Biochemist: The target is the plasmid replication, integration and excision activator from Actinomycetes.

Target sequence: MPSYAIDSKRQPMTATGIVEPVFEWEETPDGRRRPSETQARNEATGMPLWQVEVLYTQVVFGRRSTATAMVTVDAEEEPKPRDLSPIGFVALRAEVRVNKAGGITEYWNAESVLLPSSSSKPAGAGNPNDKAAA

Starting nanobody: QVQLVESGGGVVQAGGSLRLSCAASGSGVDIHIMAWYRQAPGNVRRLVAAITLKSGDTNYEDSVRGRFTISRDNAENTVSLQMNSLKPEDTAIYYCNVLARRGGAPGSFQSWGQGTQVTVSS

Structure prediction before any mutation:
Amino acid sequence: MPSYAIDSKRQPMTATGIVEPVFEWEETPDGRRRPSETQARNEATGMPLWQVEVLYTQVVFGRRSTATAMVTVDAEEEPKPRDLSPIGFVALRAEVRVNKAGGITEYWNAESVLLPSSSSKPAGAGNPNDKAAA
Amino acid sequence: QVQLVESGGGVVQAGGSLRLSCAASGSGVDIHIMAWYRQAPGNVRRLVAAITLKSGDTNYEDSVRGRFTISRDNAENTVSLQMNSLKPEDTAIYYCNVLARRGGAPGSFQSWGQGTQVTVSS
């Protein structure tokens, strides 16, 4: 499958606020496959996988339109982007597949989420990694 | 399928006001974001305002912040855009947009209204 690196700074994206865990697939006794209740993990990092829904602008045949994608990342905790806010990704990639109907399906993934800097914390807490919703 | 019914466009003098409305309907779908986009001649279609139906969180293009207000009526799946202090640069086709999910299917899909012309004369 061809996979392409995407410059996240040149491909602005907006978080919809939907973040979902990725589940492992299991085989039923009759040979069918279905999602289990076990969250999948990145083999290399051991961290749980999440899908972050985004909106972005694409150009198809000279026409500009708004598209959606699910960007898969691994993270110890569920990413919590603010609804309808800008979002970026480290090492964003798109994998392109031809589906059974002969169309194009894109699978998006990244190493991590980059959220806009927004931090608000009571005096004395001292945790620089905390982010406040903007 | 989501059906969108838009209303409220027209011609207004600079400094005036207009209110756009969009009602969404469809069975088997969960609408989670409604939005207004606009497209001026020679430009891309750009987000004007969006609102999440669950939380009511909003996002506005900077040029309309403080002048435009998006609001929702979840009982009717309706969104309105109150446009005050209109300027000639607000002249565009305004499109209603929904982001919705089908039950059991991954990912959201979009539906678009037909567009309504807003013209602000100087």

Structural biologist: All structures and outcomes here are computed predictions, not measurements.

Biochemist: What happens with Arg101Glu and Ser108Asn in the binder's CDR3?

Structural biologist: The pair ranks far worse. Originally, Arg101 forms salt bridges with target Glu20 and Glu53, and Ser108 hydrogen-bonds to Glu53. The variant cannot be placed reliably. Charge repulsion is plausible, but either substitution could be responsible.

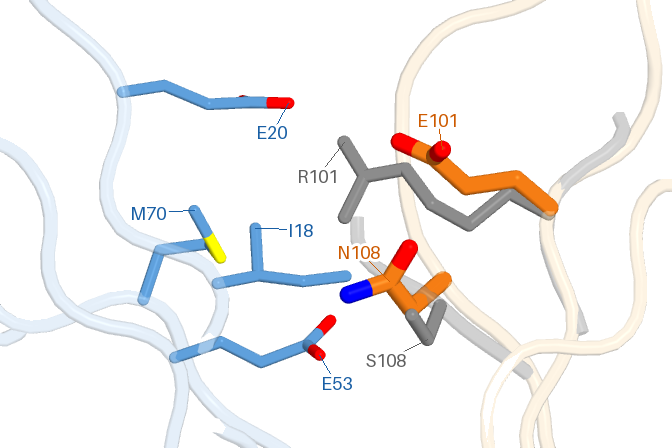
Arg101Glu and Ser108Asn overlaid on the earlier pose, with old side chains gray, new ones orange, and target Ile18, Glu20 and Glu53 blue. Each close-up shows one of several predicted models, with close polar atoms joined by dashes; the description keeps to bonds found in a majority of the models.

Biochemist: And Thr52Ile in CDR2 with Ser108Arg?

Structural biologist: That is predicted to be very harmful. Thr52 lies against target Asp83 and Leu84, and with both side chains enlarged no convincing arrangement emerges, possibly through crowding.

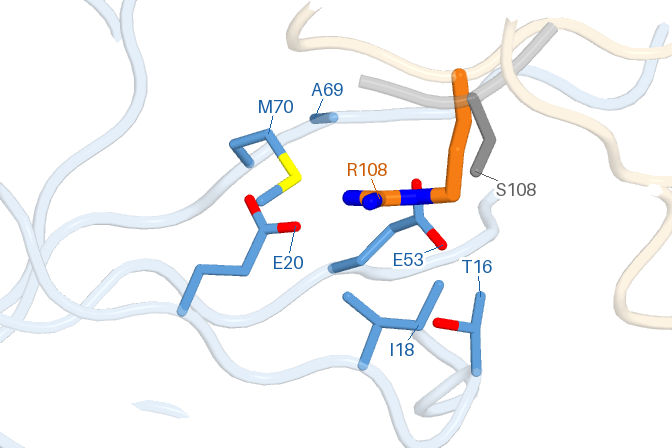
Ser108Arg overlaid on the earlier pose near target Ile18, Glu20 and Glu53.

Biochemist: What about Leu99Phe in CDR3?

Structural biologist: It ranks worse. Leucine rests against target Thr16 and Leu55, whereas phenylalanine leaves the docking uncertain. A rigid ring may fit poorly there.

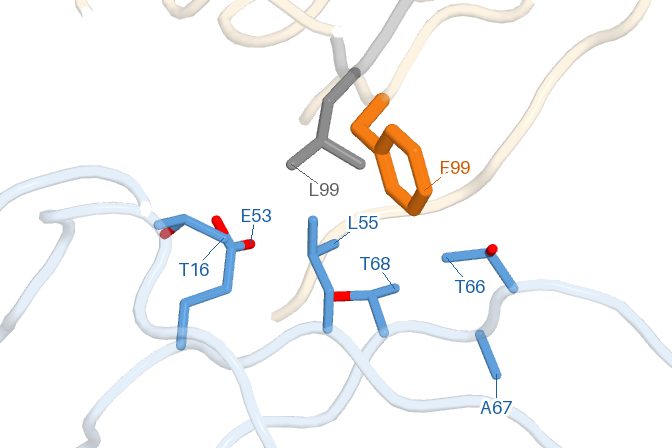
Leu99Phe near target Thr16, Glu53, Leu55 and Thr68.

Biochemist: How does Asp57Asn in CDR2 fare?

Structural biologist: It ranks far better and becomes the running best. Aspartate puts a negative charge beside target Asp83. Asparagine, similar in size but neutral, hydrogen-bonds to target Arg82 and Asp83, probably turning repulsion into attraction. Binder Thr52 also gains a hydrogen bond to Asp83 while losing its contact with target Leu84.

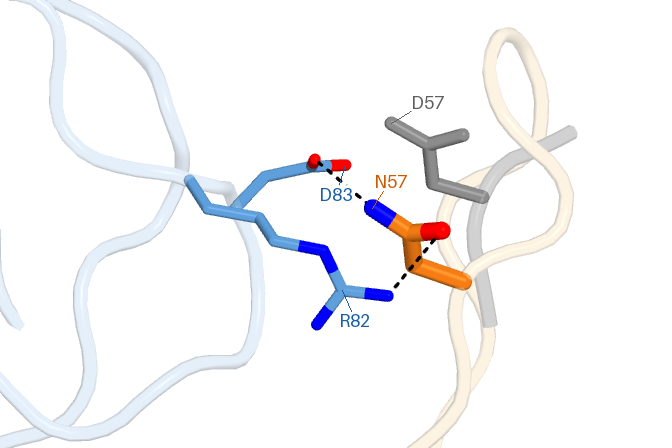
Asp57Asn beside target Arg82 and Asp83.

Biochemist: What of Ile33Leu in CDR1 with Ile51Gln in CDR2?

Structural biologist: This step ranks far worse. Ile33 sits against target Thr16 and Leu84, while Ile51 only grazes Leu84. The variant has no dependable placement, and the substitutions' effects cannot be separated.

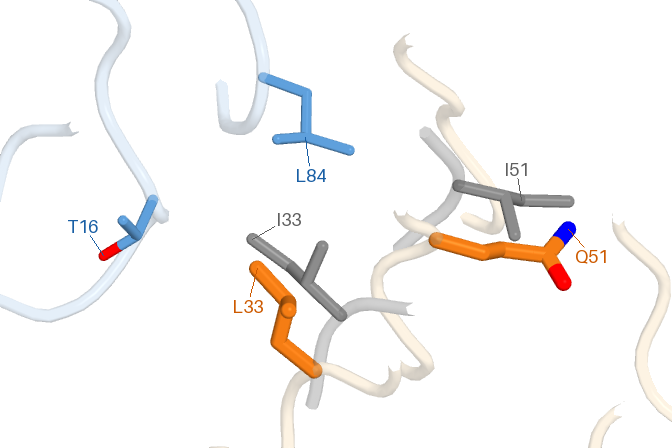
Ile33Leu and Ile51Gln with target Thr16 and Leu84.

Biochemist: And His32Arg in CDR1?

Structural biologist: It is predicted to be harmful. Arginine keeps histidine's contact with target Ile18 and adds a salt bridge to target Glu53, but binder Arg101 loses its hold on both. The arginines may compete for the same partners.

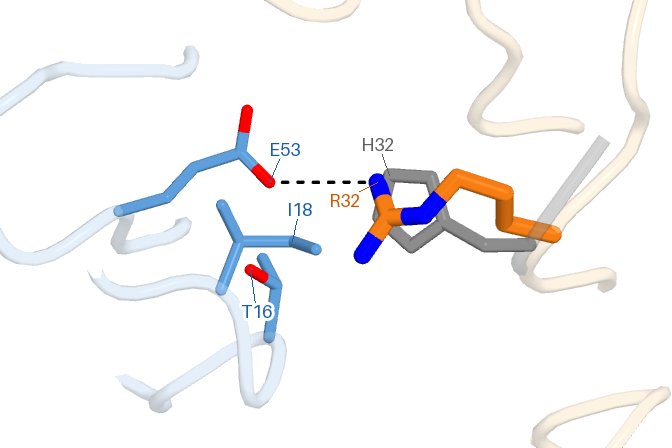
His32Arg near target Thr16, Ile18 and Glu53.

Biochemist: What does Ser55Asp do in CDR2?

Structural biologist: It ranks far worse. Serine's hydrogen bond to target Asp83 gives way to neighboring negative charges, probably recreating the kind of repulsion that Asp57Asn relieves.

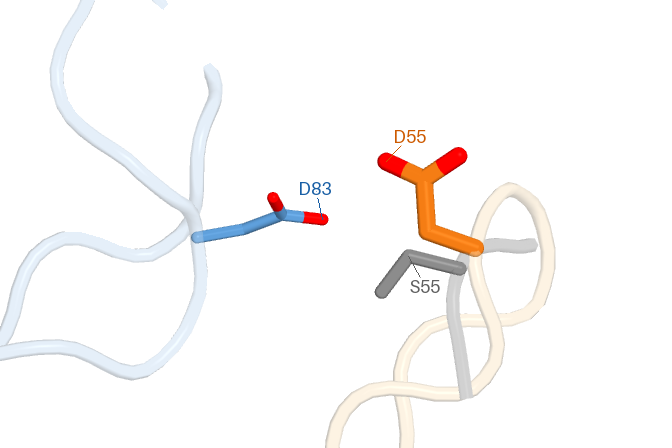
Ser55Asp beside target Asp83.

Biochemist: How about Ser108Tyr alone?

Structural biologist: That is predicted to be very harmful. Serine hydrogen-bonds to target Glu53 through both backbone and side chain. With tyrosine the binder finds no reliable position, suggesting that a hydroxyl on a bulky ring cannot replace serine's.

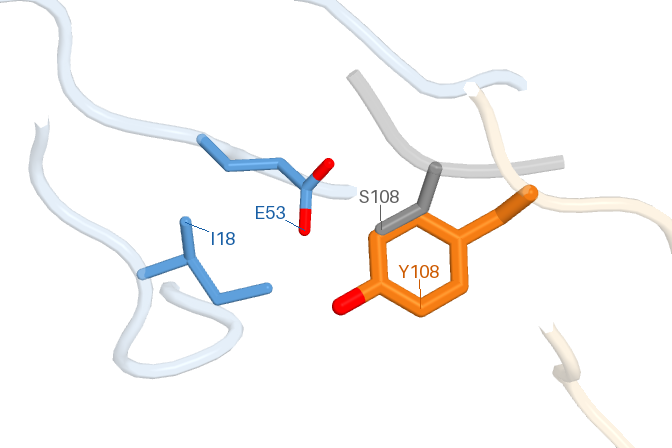
Ser108Tyr near target Ile18 and Glu53.

Biochemist: And Ile33Thr?

Structural biologist: It ranks worse. Isoleucine's packing against target Thr16 and Leu84 dwindles to a brush with Leu84, and binder Leu99 also loses Thr16. Threonine is probably too small and polar here.

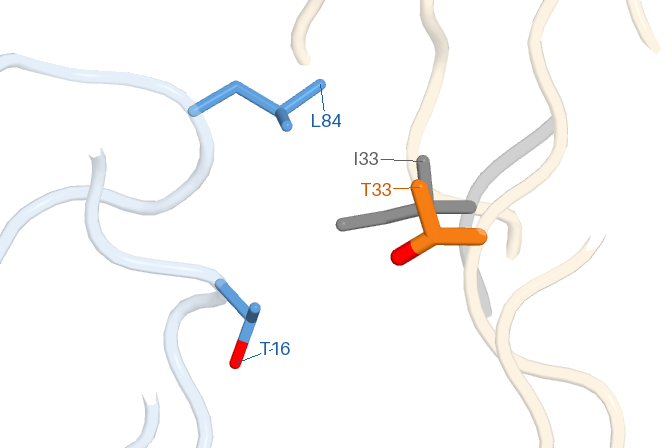
Ile33Thr with target Thr16 and Leu84.

Biochemist: What about Ser108Phe?

Structural biologist: This ranks far worse. Phenylalanine has no hydroxyl to offer target Glu53, and the modelled complex becomes uncertain. As with tyrosine, bulk may be the difficulty.

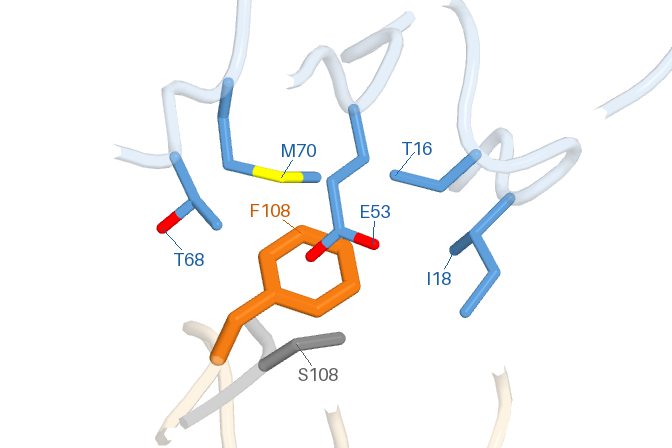
Ser108Phe overlaid on the earlier pose near target Ile18, Glu53 and Thr68.

Biochemist: What comes of Thr52Ser with Gly103Pro in CDR3?

Structural biologist: Together they are predicted to be helpful, and both join Asp57Asn in the running best. Ser52 keeps the hydrogen bond to target Asp83 with less packing, the binder shifts, and its Leu99 leaves target Thr16. Position 103 makes no lasting target contact before or after. Proline might stiffen the loop, but the contacts do not explain the gain, and neither substitution can take sole credit.

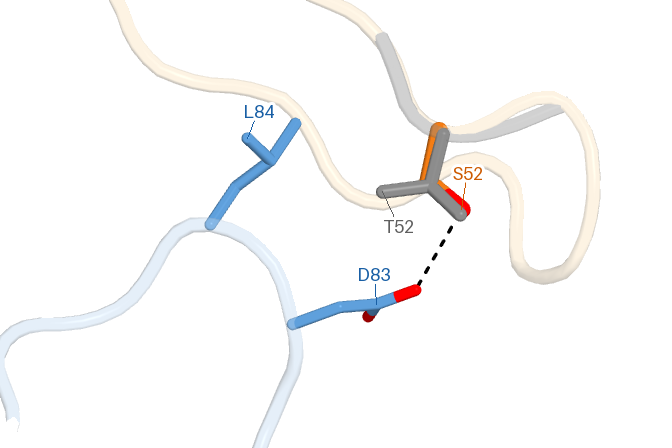
Thr52Ser near target Asp83 and Leu84, with the old binder overlaid on the new pose.

Biochemist: And Ala50Thr in CDR2 with Ser108Lys?

Structural biologist: The combination ranks far worse. Ala50 nestles against target Leu84 and Ser108 bonds to target Glu53, but the variant cannot be docked convincingly. Either larger side chain might crowd its site, despite lysine's complementary charge.

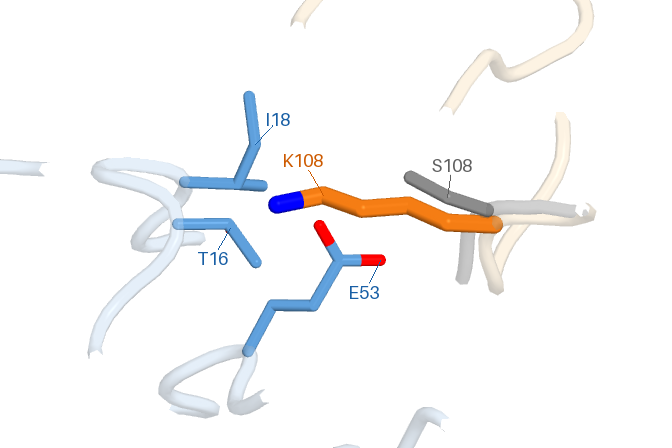
Ser108Lys overlaid on the earlier pose near target Thr16, Ile18 and Glu53.

Biochemist: How does Ser108Tyr fare on the present running best?

Structural biologist: Again it ranks far worse. Tyrosine now lies against target Ile18 and Glu53, but serine's hydrogen bonds are gone. The binder moves, its Tyr37 losing a hydrogen bond to target Thr66 and its Leu99 leaving target Leu55 and Thr68.

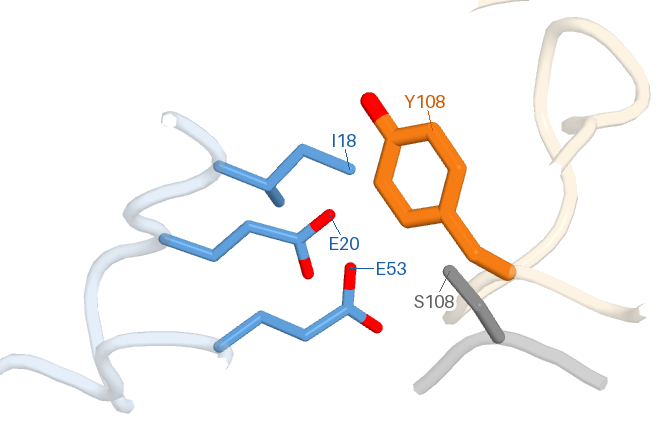
Ser108Tyr with target Ile18, Glu20 and Glu53.

Biochemist: What about Ser55Lys with Ser108Ala?

Structural biologist: This step is predicted to be harmful. Lys55 trades a hydrogen bond for a salt bridge with target Asp83, while Ala108 loses the hydrogen bonds to target Glu53. In the shifted complex, binder His32 gains a bond to Glu53 and binder Asn57 loses its bond to Asp83. Either substitution could carry the cost.

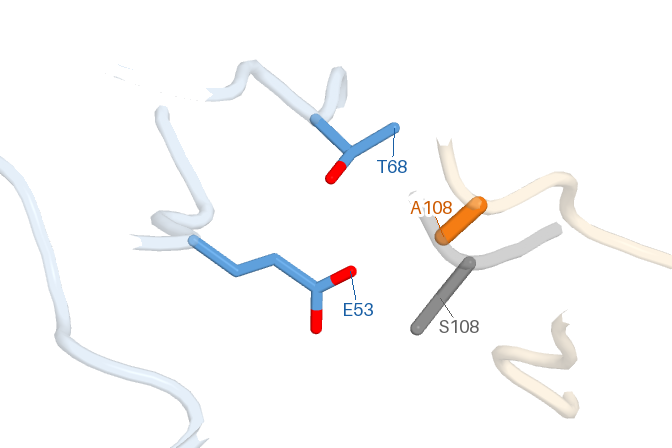
Ser108Ala near target Glu53 and Thr68.

Biochemist: And Asn59Arg in CDR2?

Structural biologist: It is predicted to be harmless, ranking about level, and is not kept. A hydrogen bond to the backbone of target Leu84 is exchanged for one to target Thr14. The binder shifts and its Leu99 loses target Thr68, so gains and losses may cancel.

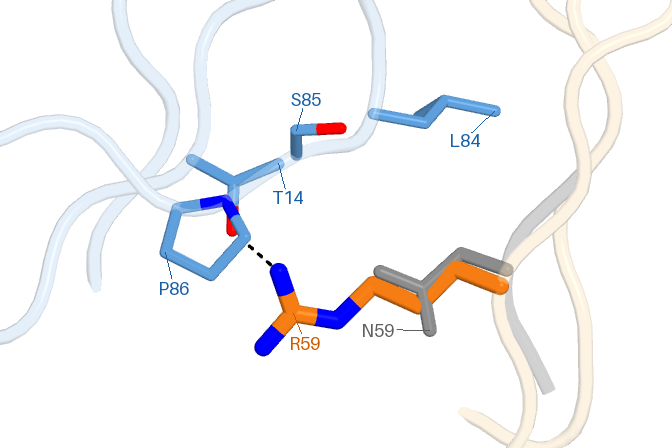
Asn59Arg near target Thr14 and Leu84.

Biochemist: What does Thr58Asp do next door?

Structural biologist: The ranking hardly changes, and the running best stands. Both side chains only skim target Leu84, which may explain why an acid is tolerated at this CDR2 position.

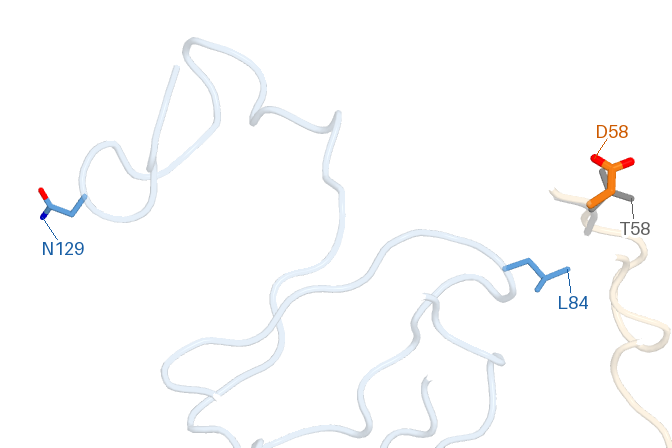
Thr58Asp with target Leu84 and Asn129.

Biochemist: How about Leu99Arg?

Structural biologist: It ranks better and enters the running best. Leucine's packing against target Leu55 and Thr68 becomes a salt bridge with target Glu53 and a hydrogen bond to Thr68. Unlike phenylalanine, arginine is flexible and charged, which probably suits these polar partners.

The binder also resettles. In its framework, the Gly42 backbone bonds to target Arg63, Val44 meets target Ser65, and Arg45 pairs backbone to backbone with target Thr66. Binder Tyr37, Asn57 and Asn59 lose hydrogen bonds in exchange.

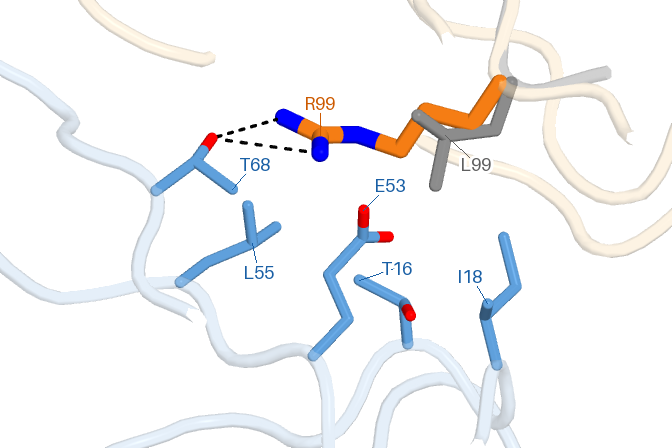
Leu99Arg near target Glu53, Leu55 and Thr68, with the old binder overlaid on the new pose.

Biochemist: And Arg101Lys?

Structural biologist: It is predicted to be harmless but brings no clear gain, so arginine stays. Lysine preserves the salt bridge to target Glu20 and touches target Ile18, suggesting that positive charge is what matters. Binder Arg45 and Ser108 lose backbone bonds to target Thr66 and Glu20, respectively, and binder Pro106 leaves target Phe23.

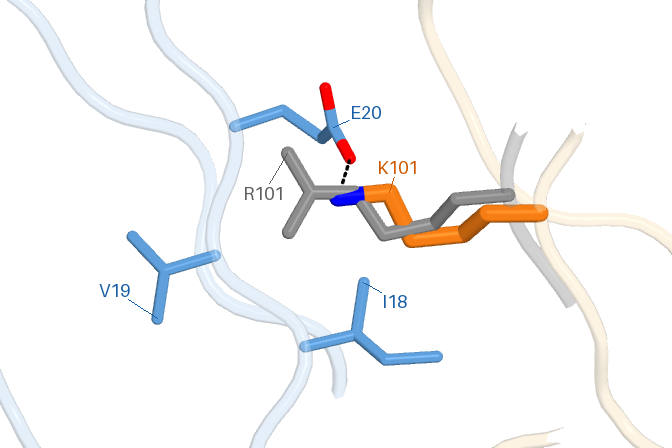
Arg101Lys near target Ile18, Val19 and Glu20.

Biochemist: Which design is best overall?

Structural biologist: The one carrying Thr52Ser, Asp57Asn, Leu99Arg and Gly103Pro. It ranks far better than the start, with a confidently predicted interface.

Its sequence: QVQLVESGGGVVQAGGSLRLSCAASGSGVDIHIMAWYRQAPGNVRRLVAAISLKSGNTNYEDSVRGRFTISRDNAENTVSLQMNSLKPEDTAIYYCNVRARRPGAPGSFQSWGQGTQVTVSS

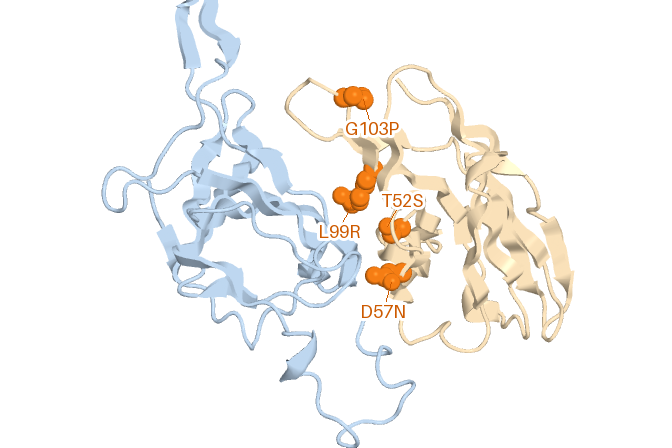
The final complex, with the target pale blue, the binder pale orange and the substituted side chains as orange spheres.

Biochemist: What does this target want from a binder?

Structural biologist: Around target Asp83, the predictions favor neutral hydrogen-bond donors: binder Ser52, Ser55 and Asn57. Facing target Glu53 and Glu20, they favor arginine at binder position 99, arginine or lysine at 101, and a small serine at 108. Binder Ile33 and Ala50 provide hydrophobic contact with target Leu84, binder His32 covers target Ile18, and the framework lies along the target strand from Arg63 to Thr66.

In the binder, they disfavor acids at 55 and 57, aromatic rings at 99 and 108, threonine at 33, and arginine at 32, where a new salt bridge comes at the expense of an existing one.